Reshaping a nanobody against a DUF1876 domain-containing protein

The target, a DUF1876 domain-containing protein: MSHTVEWKARLHIFEDDEGTTKAHLVLDTGTTALTGHGAAHCHPADANVPEIGDELAAGRAMNDLARKLLQAAERDIEGTGAPRPGTHQAAGWLL

The starting nanobody: EVQLVESGGGLVQAGGSLRLSCVASGITISNNELAWYRQPPGNERDWVATIYGDDTFYADSVKGRFTVSRDNAKNTLYLQMNSLEPEDTATYYCWDYNNYIWGQGTLVTVSS

The site spans target strands carrying residues such as F14, H24 and A33 to H37, a loop from G30 to T32, and a helical surface with K68, R75 and D76. All structures and outcomes here are computed predictions, and none comes from an experiment.

Numbering runs sequentially along each chain, without an antibody scheme. Residues belong to the nanobody unless assigned to the target. Each round is compared with the working design, the best so far, and swaps are dropped unless said to be kept.

Problem: In round 1, what do Y58H and Y97W do? Y58 in CDR2 grazes the target's H12, and Y97 in CDR3 rests against the target's A33, L34 and T35.

Solution: The pair is predicted to impair binding severely. No reliable pose emerges. Tryptophan may be too bulky here, but either swap could be responsible.

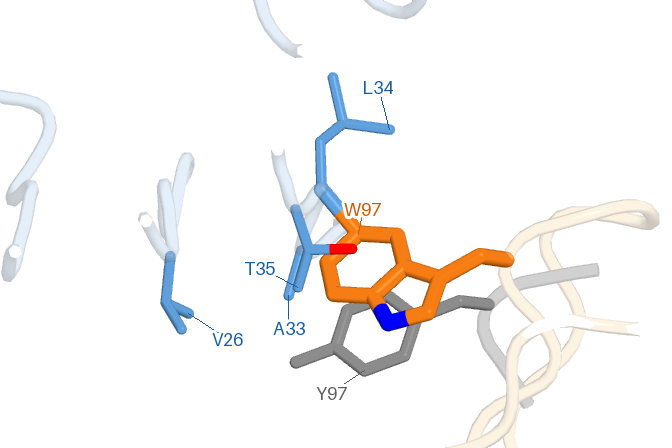
Y97W beside target V26, A33, L34 and T35, with the old side chain gray, the new one orange and target residues blue. Each close-up shows one of several predicted models, with close polar atoms joined by dashes; a bond that most other predictions lack is treated as absent in the text.

Problem: How do T50H and Y52T fare in round 2? In CDR2, T50 lies against the target's H24 and Y52 against the target's H37.

Solution: The variant ranks lower. H50 hydrogen-bonds to target H24 and reaches T35, while T52 keeps its partner. However, W47 loses target V26 and F57 loses target H37, which may outweigh the gains.

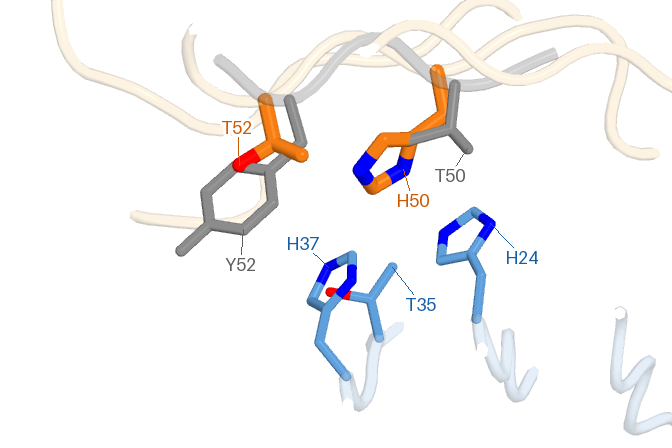
T50H and Y52T with target H24, T35 and H37.

Problem: Round 3 tries F57Q in CDR2, where the ring touches the target's F14, H24 and H37. What follows?

Solution: The swap is predicted to diminish binding. The complex has no dependable pose, perhaps because polar glutamine covers these target rings less well than a hydrophobic side chain.

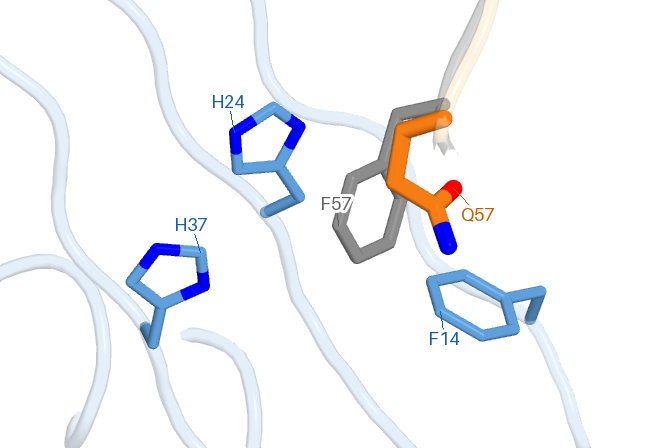
F57Q with target F14, H24 and H37.

Problem: What about F57P with Y100F in round 4? F57 spans those same target rings, and Y100 in CDR3 leans on the target's L34 and R75.

Solution: Together they are computed to be unfavorable. F100 preserves tyrosine's contacts, whereas P57 reaches only target H24, making the short proline the likelier cause.

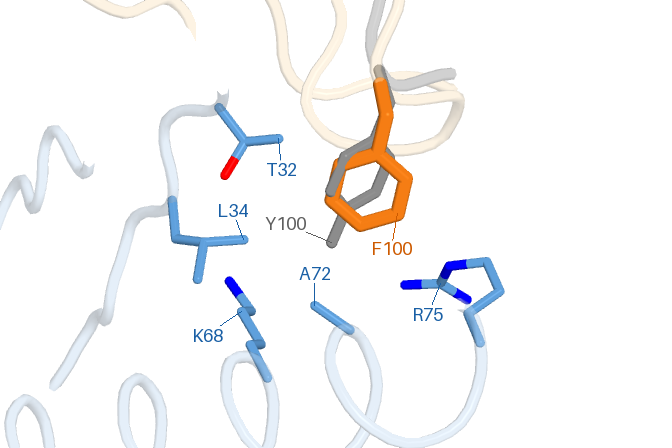
Y100F with target L34, R75 and their neighbors.

Problem: Round 5 makes Y97E, replacing the ring that lies on the target's A33, L34 and T35. How does an acid do here?

Solution: It is predicted to improve binding and is kept. E97 still touches target L34 and T35, hydrogen-bonds to T35's side chain and backbone, and forms a salt bridge with target K68. These polar links probably outweigh losses elsewhere, including E33's hydrogen bond to target T35.

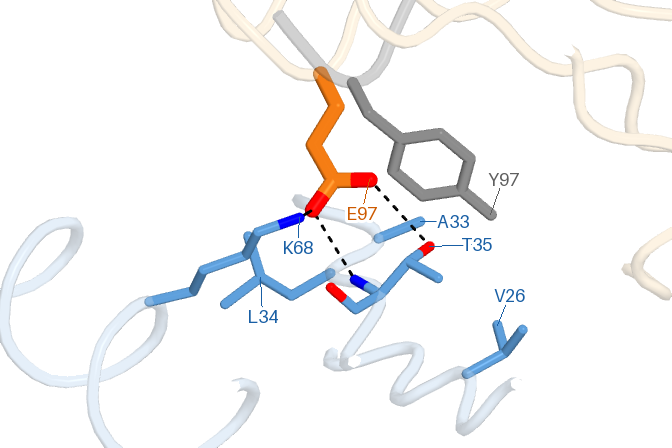
Y97E with target A33, L34, T35 and K68.

Problem: D54 in CDR2 has no lasting contact with the target. What does D54E do in round 6?

Solution: The swap is predicted to be neutral. The longer acid also finds no steady partner, which likely explains the result.

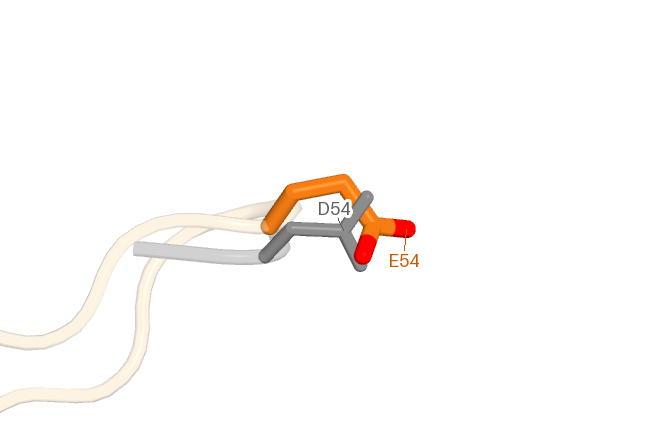
D54E, with no target residue near enough to draw.

Problem: What comes of A59P and Y100R in round 7? A59 in CDR2 makes no steady contact, and Y100 now rests on the target's A72 and R75.

Solution: This pair ranks higher, and both swaps are kept. R100 forms a salt bridge with target D76, despite the like charge of target R75 nearby. P59 brushes target H12 and might stiffen its loop. The gain cannot be assigned to either alone.

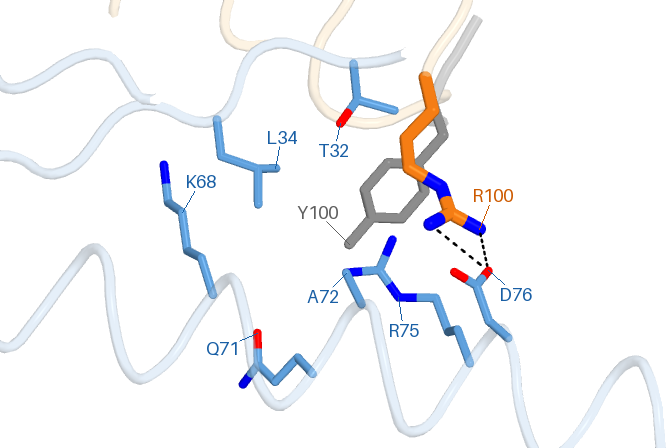
Y100R with target A72, R75, D76 and their neighbors.

Problem: Round 8 combines E33P and F57Q. E33 in CDR1 hydrogen-bonds to the target's H37 and pairs with its K68, while F57 touches the target's F14, K22, H24 and H37. What results?

Solution: The combination is predicted to be strongly deleterious. P33 has no steady contact, and Q57 retains only target F14 and H24. Glutamine already fared poorly alone, and losing the acid probably adds to the cost.

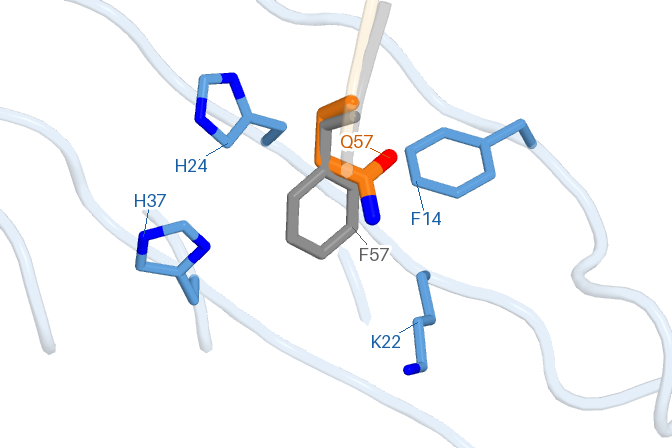
F57Q with target F14, K22, H24 and H37.

Problem: How does round 9 go with Y52F and E97Y? Y52 touches the target's H37, and E97 links to the target's T35 and K68.

Solution: Predicted binding diminishes. F52 keeps its contact, while Y97 lies on target A33 to T35 without glutamate's hydrogen bonds or salt bridge. Given round 5, that reversal is the likely cause.

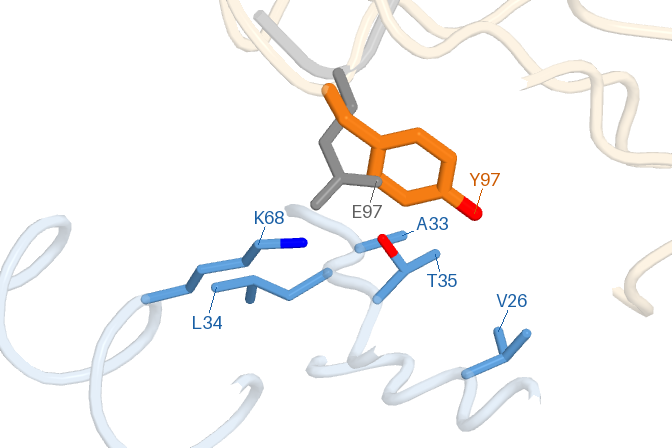
E97Y with target A33, L34, T35 and K68.

Problem: What do F57P and Y58F bring in round 10? F57 covers the target's F14, K22, H24 and H37, and Y58 just reaches the target's F14.

Solution: The design ranks lower. F58 gains a backbone hydrogen bond to target H12, but P57 lets go of target K22 and H37. Proline may offer too little surface or distort the backbone.

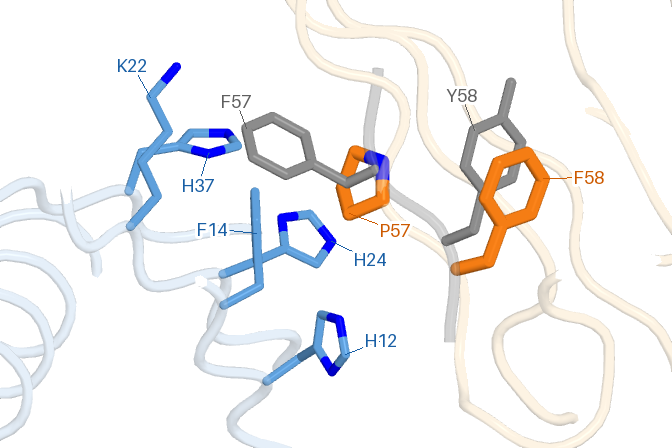
F57P and Y58F with target H12, F14, K22, H24 and H37.

Problem: Round 11 pairs Y58F with P59H, at residues that only skim the target's F14 and H12, respectively. Does it matter?

Solution: The pair is computed to be unfavorable. F58 still skims target F14, and H59 lightly meets target R10 and H12. Such faint contacts do not explain the drop.

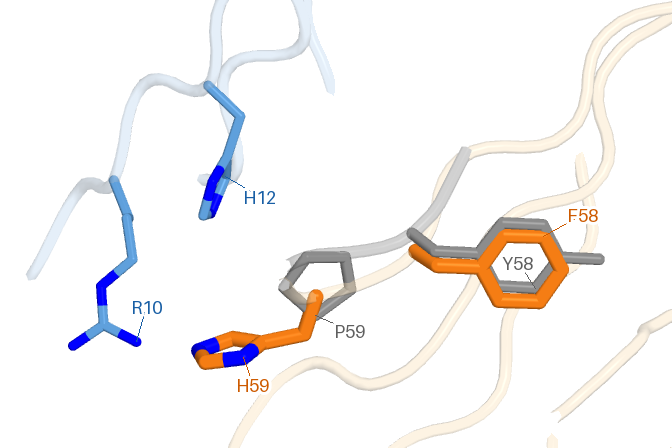
P59H and Y58F with target R10 and H12.

Problem: Y52 rests on the target's H37. What is the effect of Y52N in round 12?

Solution: The ranking hardly moves. N52 only grazes that histidine, suggesting that the tyrosine ring contributes little.

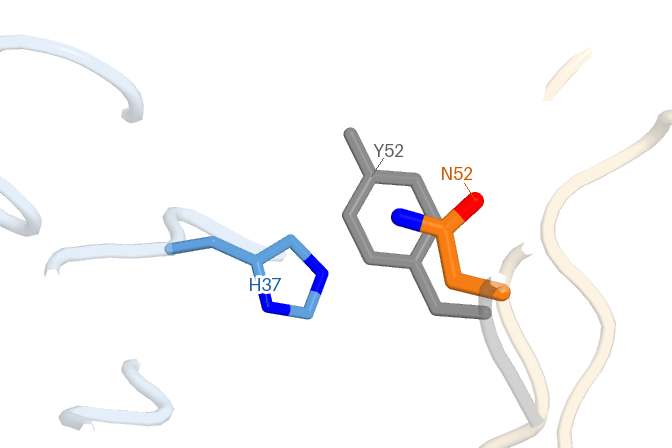
Y52N with target H37.

Problem: What happens in round 13 with N98D, at a CDR3 position lacking steady target contact?

Solution: Predicted binding stays about level. D98 comes only fleetingly near target R75, apparently too little for the opposite charges to help.

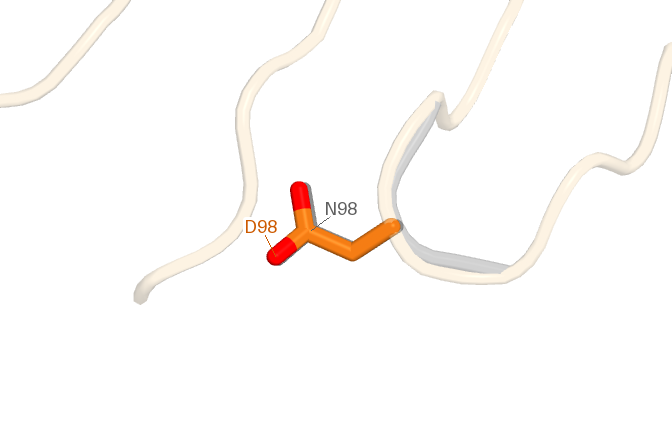
N98D, with no target residue close enough to show.

Problem: How do T50Y and F57M perform in round 14? T50 touches and hydrogen-bonds to the target's H24, and F57 lies across the target's F14, K22, H24 and H37.

Solution: They are predicted to boost binding, and both are kept. Y50 covers target H24 and H37, M57 holds target F14 and H24, and W47 gains target F14, although E33 and Y52 leave target H37. Tyrosine may take over part of the old ring's job while flexible methionine stays hydrophobic, but neither is tested alone.

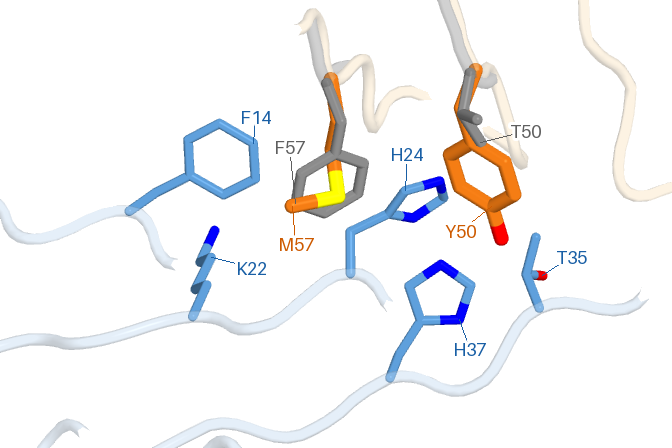
F57M and T50Y with target F14, K22, H24, T35 and H37.

Problem: R100 lies against the target's R75 and forms a salt bridge with its D76. What does R100D do in round 15?

Solution: The charge reversal is predicted to impair binding sharply. D100 hydrogen-bonds to target T32 instead, the pose shifts, and R45 loses its bond to the target's G30 backbone. Repulsion from target D76 may drive the move.

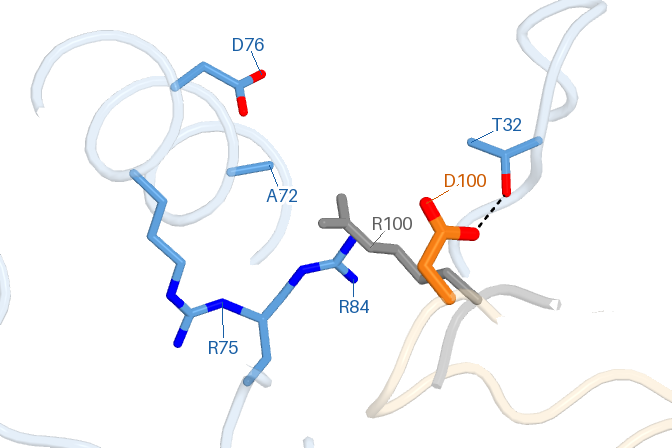
R100D with target T32, R75, D76 and their neighbors.

Problem: Round 16 tries Y58F with E97L. Y58 brushes the target's F14, while E97 bonds to the target's T35 and K68. How does it rank?

Solution: It ranks far lower. No trustworthy pose is found. Leucine cannot supply glutamate's polar links, a plausible cause, though Y58F may contribute.

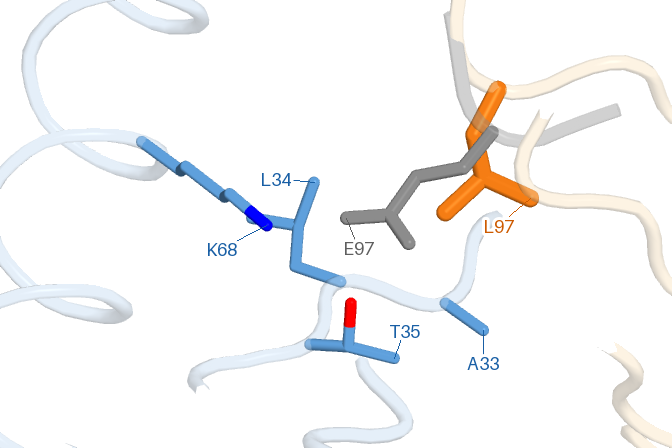
E97L with target A33, L34, T35 and K68.

Problem: What of W95P and R100N in round 17? W95 in CDR3 lies on the target's T32 and A33 and hydrogen-bonds to the latter's backbone, while R100 meets the target's R75 and D76.

Solution: The pair is computed to be highly unfavorable. P95 makes no steady contact, N100 turns to target T32, and E97 loses its bridge to target K68. Removing the large tryptophan may unseat CDR3, though the swaps are not separated.

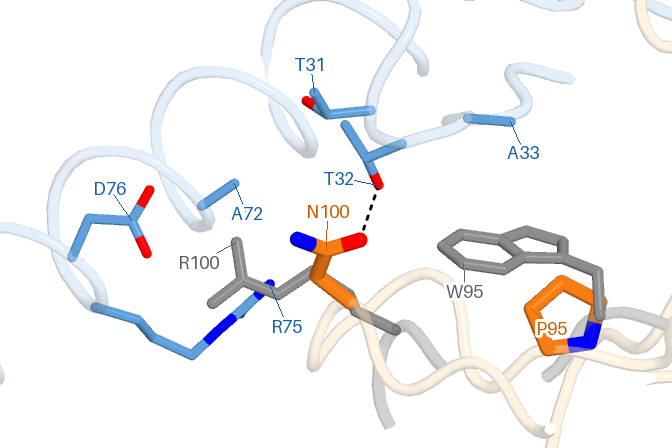
R100N and W95P with target T32, A33, R75, D76 and their neighbors.

Problem: Round 18 makes R100L, again where arginine touches the target's R75 and pairs with its D76. What is the result?

Solution: Leucine is predicted to be neutral. It only brushes target T32, L34 and R75. The salt bridge thus seems dispensable, perhaps because repulsion from target R75 disappears with it.

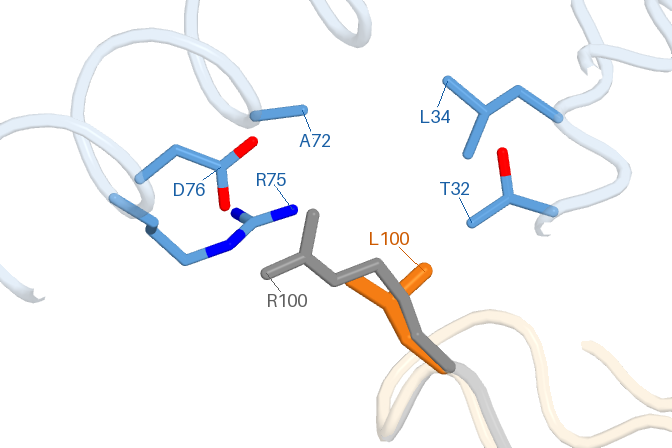
R100L with target T32, L34, R75 and D76.

Problem: How do W95I and E97Q fare in round 19? W95 holds the target's T32 and A33, and E97 the target's L34, T35 and K68.

Solution: Predicted binding diminishes greatly. I95 stays against target T32 and A33 but lacks the backbone hydrogen bond. Q97 still bonds to target T35, yet loses that residue's backbone and the K68 salt bridge. Either set of losses could matter.

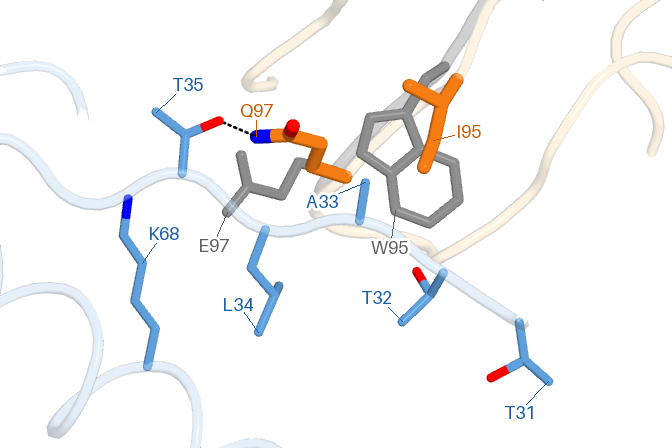
E97Q and W95I with target T32, A33, L34, T35 and K68.

The best design is that of round 14, carrying T50Y, F57M, A59P, Y97E and Y100R. It ranks far higher than the start, and its interface is predicted with confidence.

Its sequence: EVQLVESGGGLVQAGGSLRLSCVASGITISNNELAWYRQPPGNERDWVAYIYGDDTMYPDSVKGRFTVSRDNAKNTLYLQMNSLEPEDTATYYCWDENNRIWGQGTLVTVSS

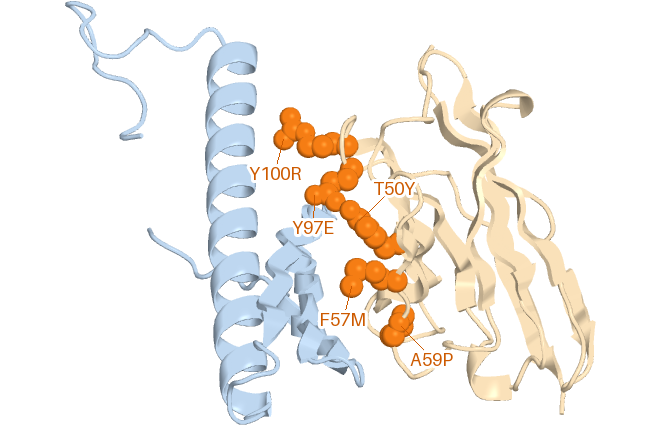
The final complex, with the target pale blue, the binder pale orange and side chains that differ from the start as orange spheres.

The predictions most clearly favor glutamate at 97, bonding to the target's T35 and K68. They also favor hydrophobic cover over the target's F14, H24 and H37, here from Y50 and M57 beside W47. W95 against the target's A33 and E33 near its K68 appear worth keeping, though both are only replaced in pairs. Framework residues E44, R45 and D46 pair with the target's K8, D28 and R10, but their importance is untested.

Position 100 accepts arginine or leucine, and positions 52, 54 and 98 tolerate Y52N, D54E and N98D. The predictions disfavor aspartate at 100, glutamine at 57 and, on the evidence of paired swaps, uncharged residues at 97 and proline at 33, 57 or 95.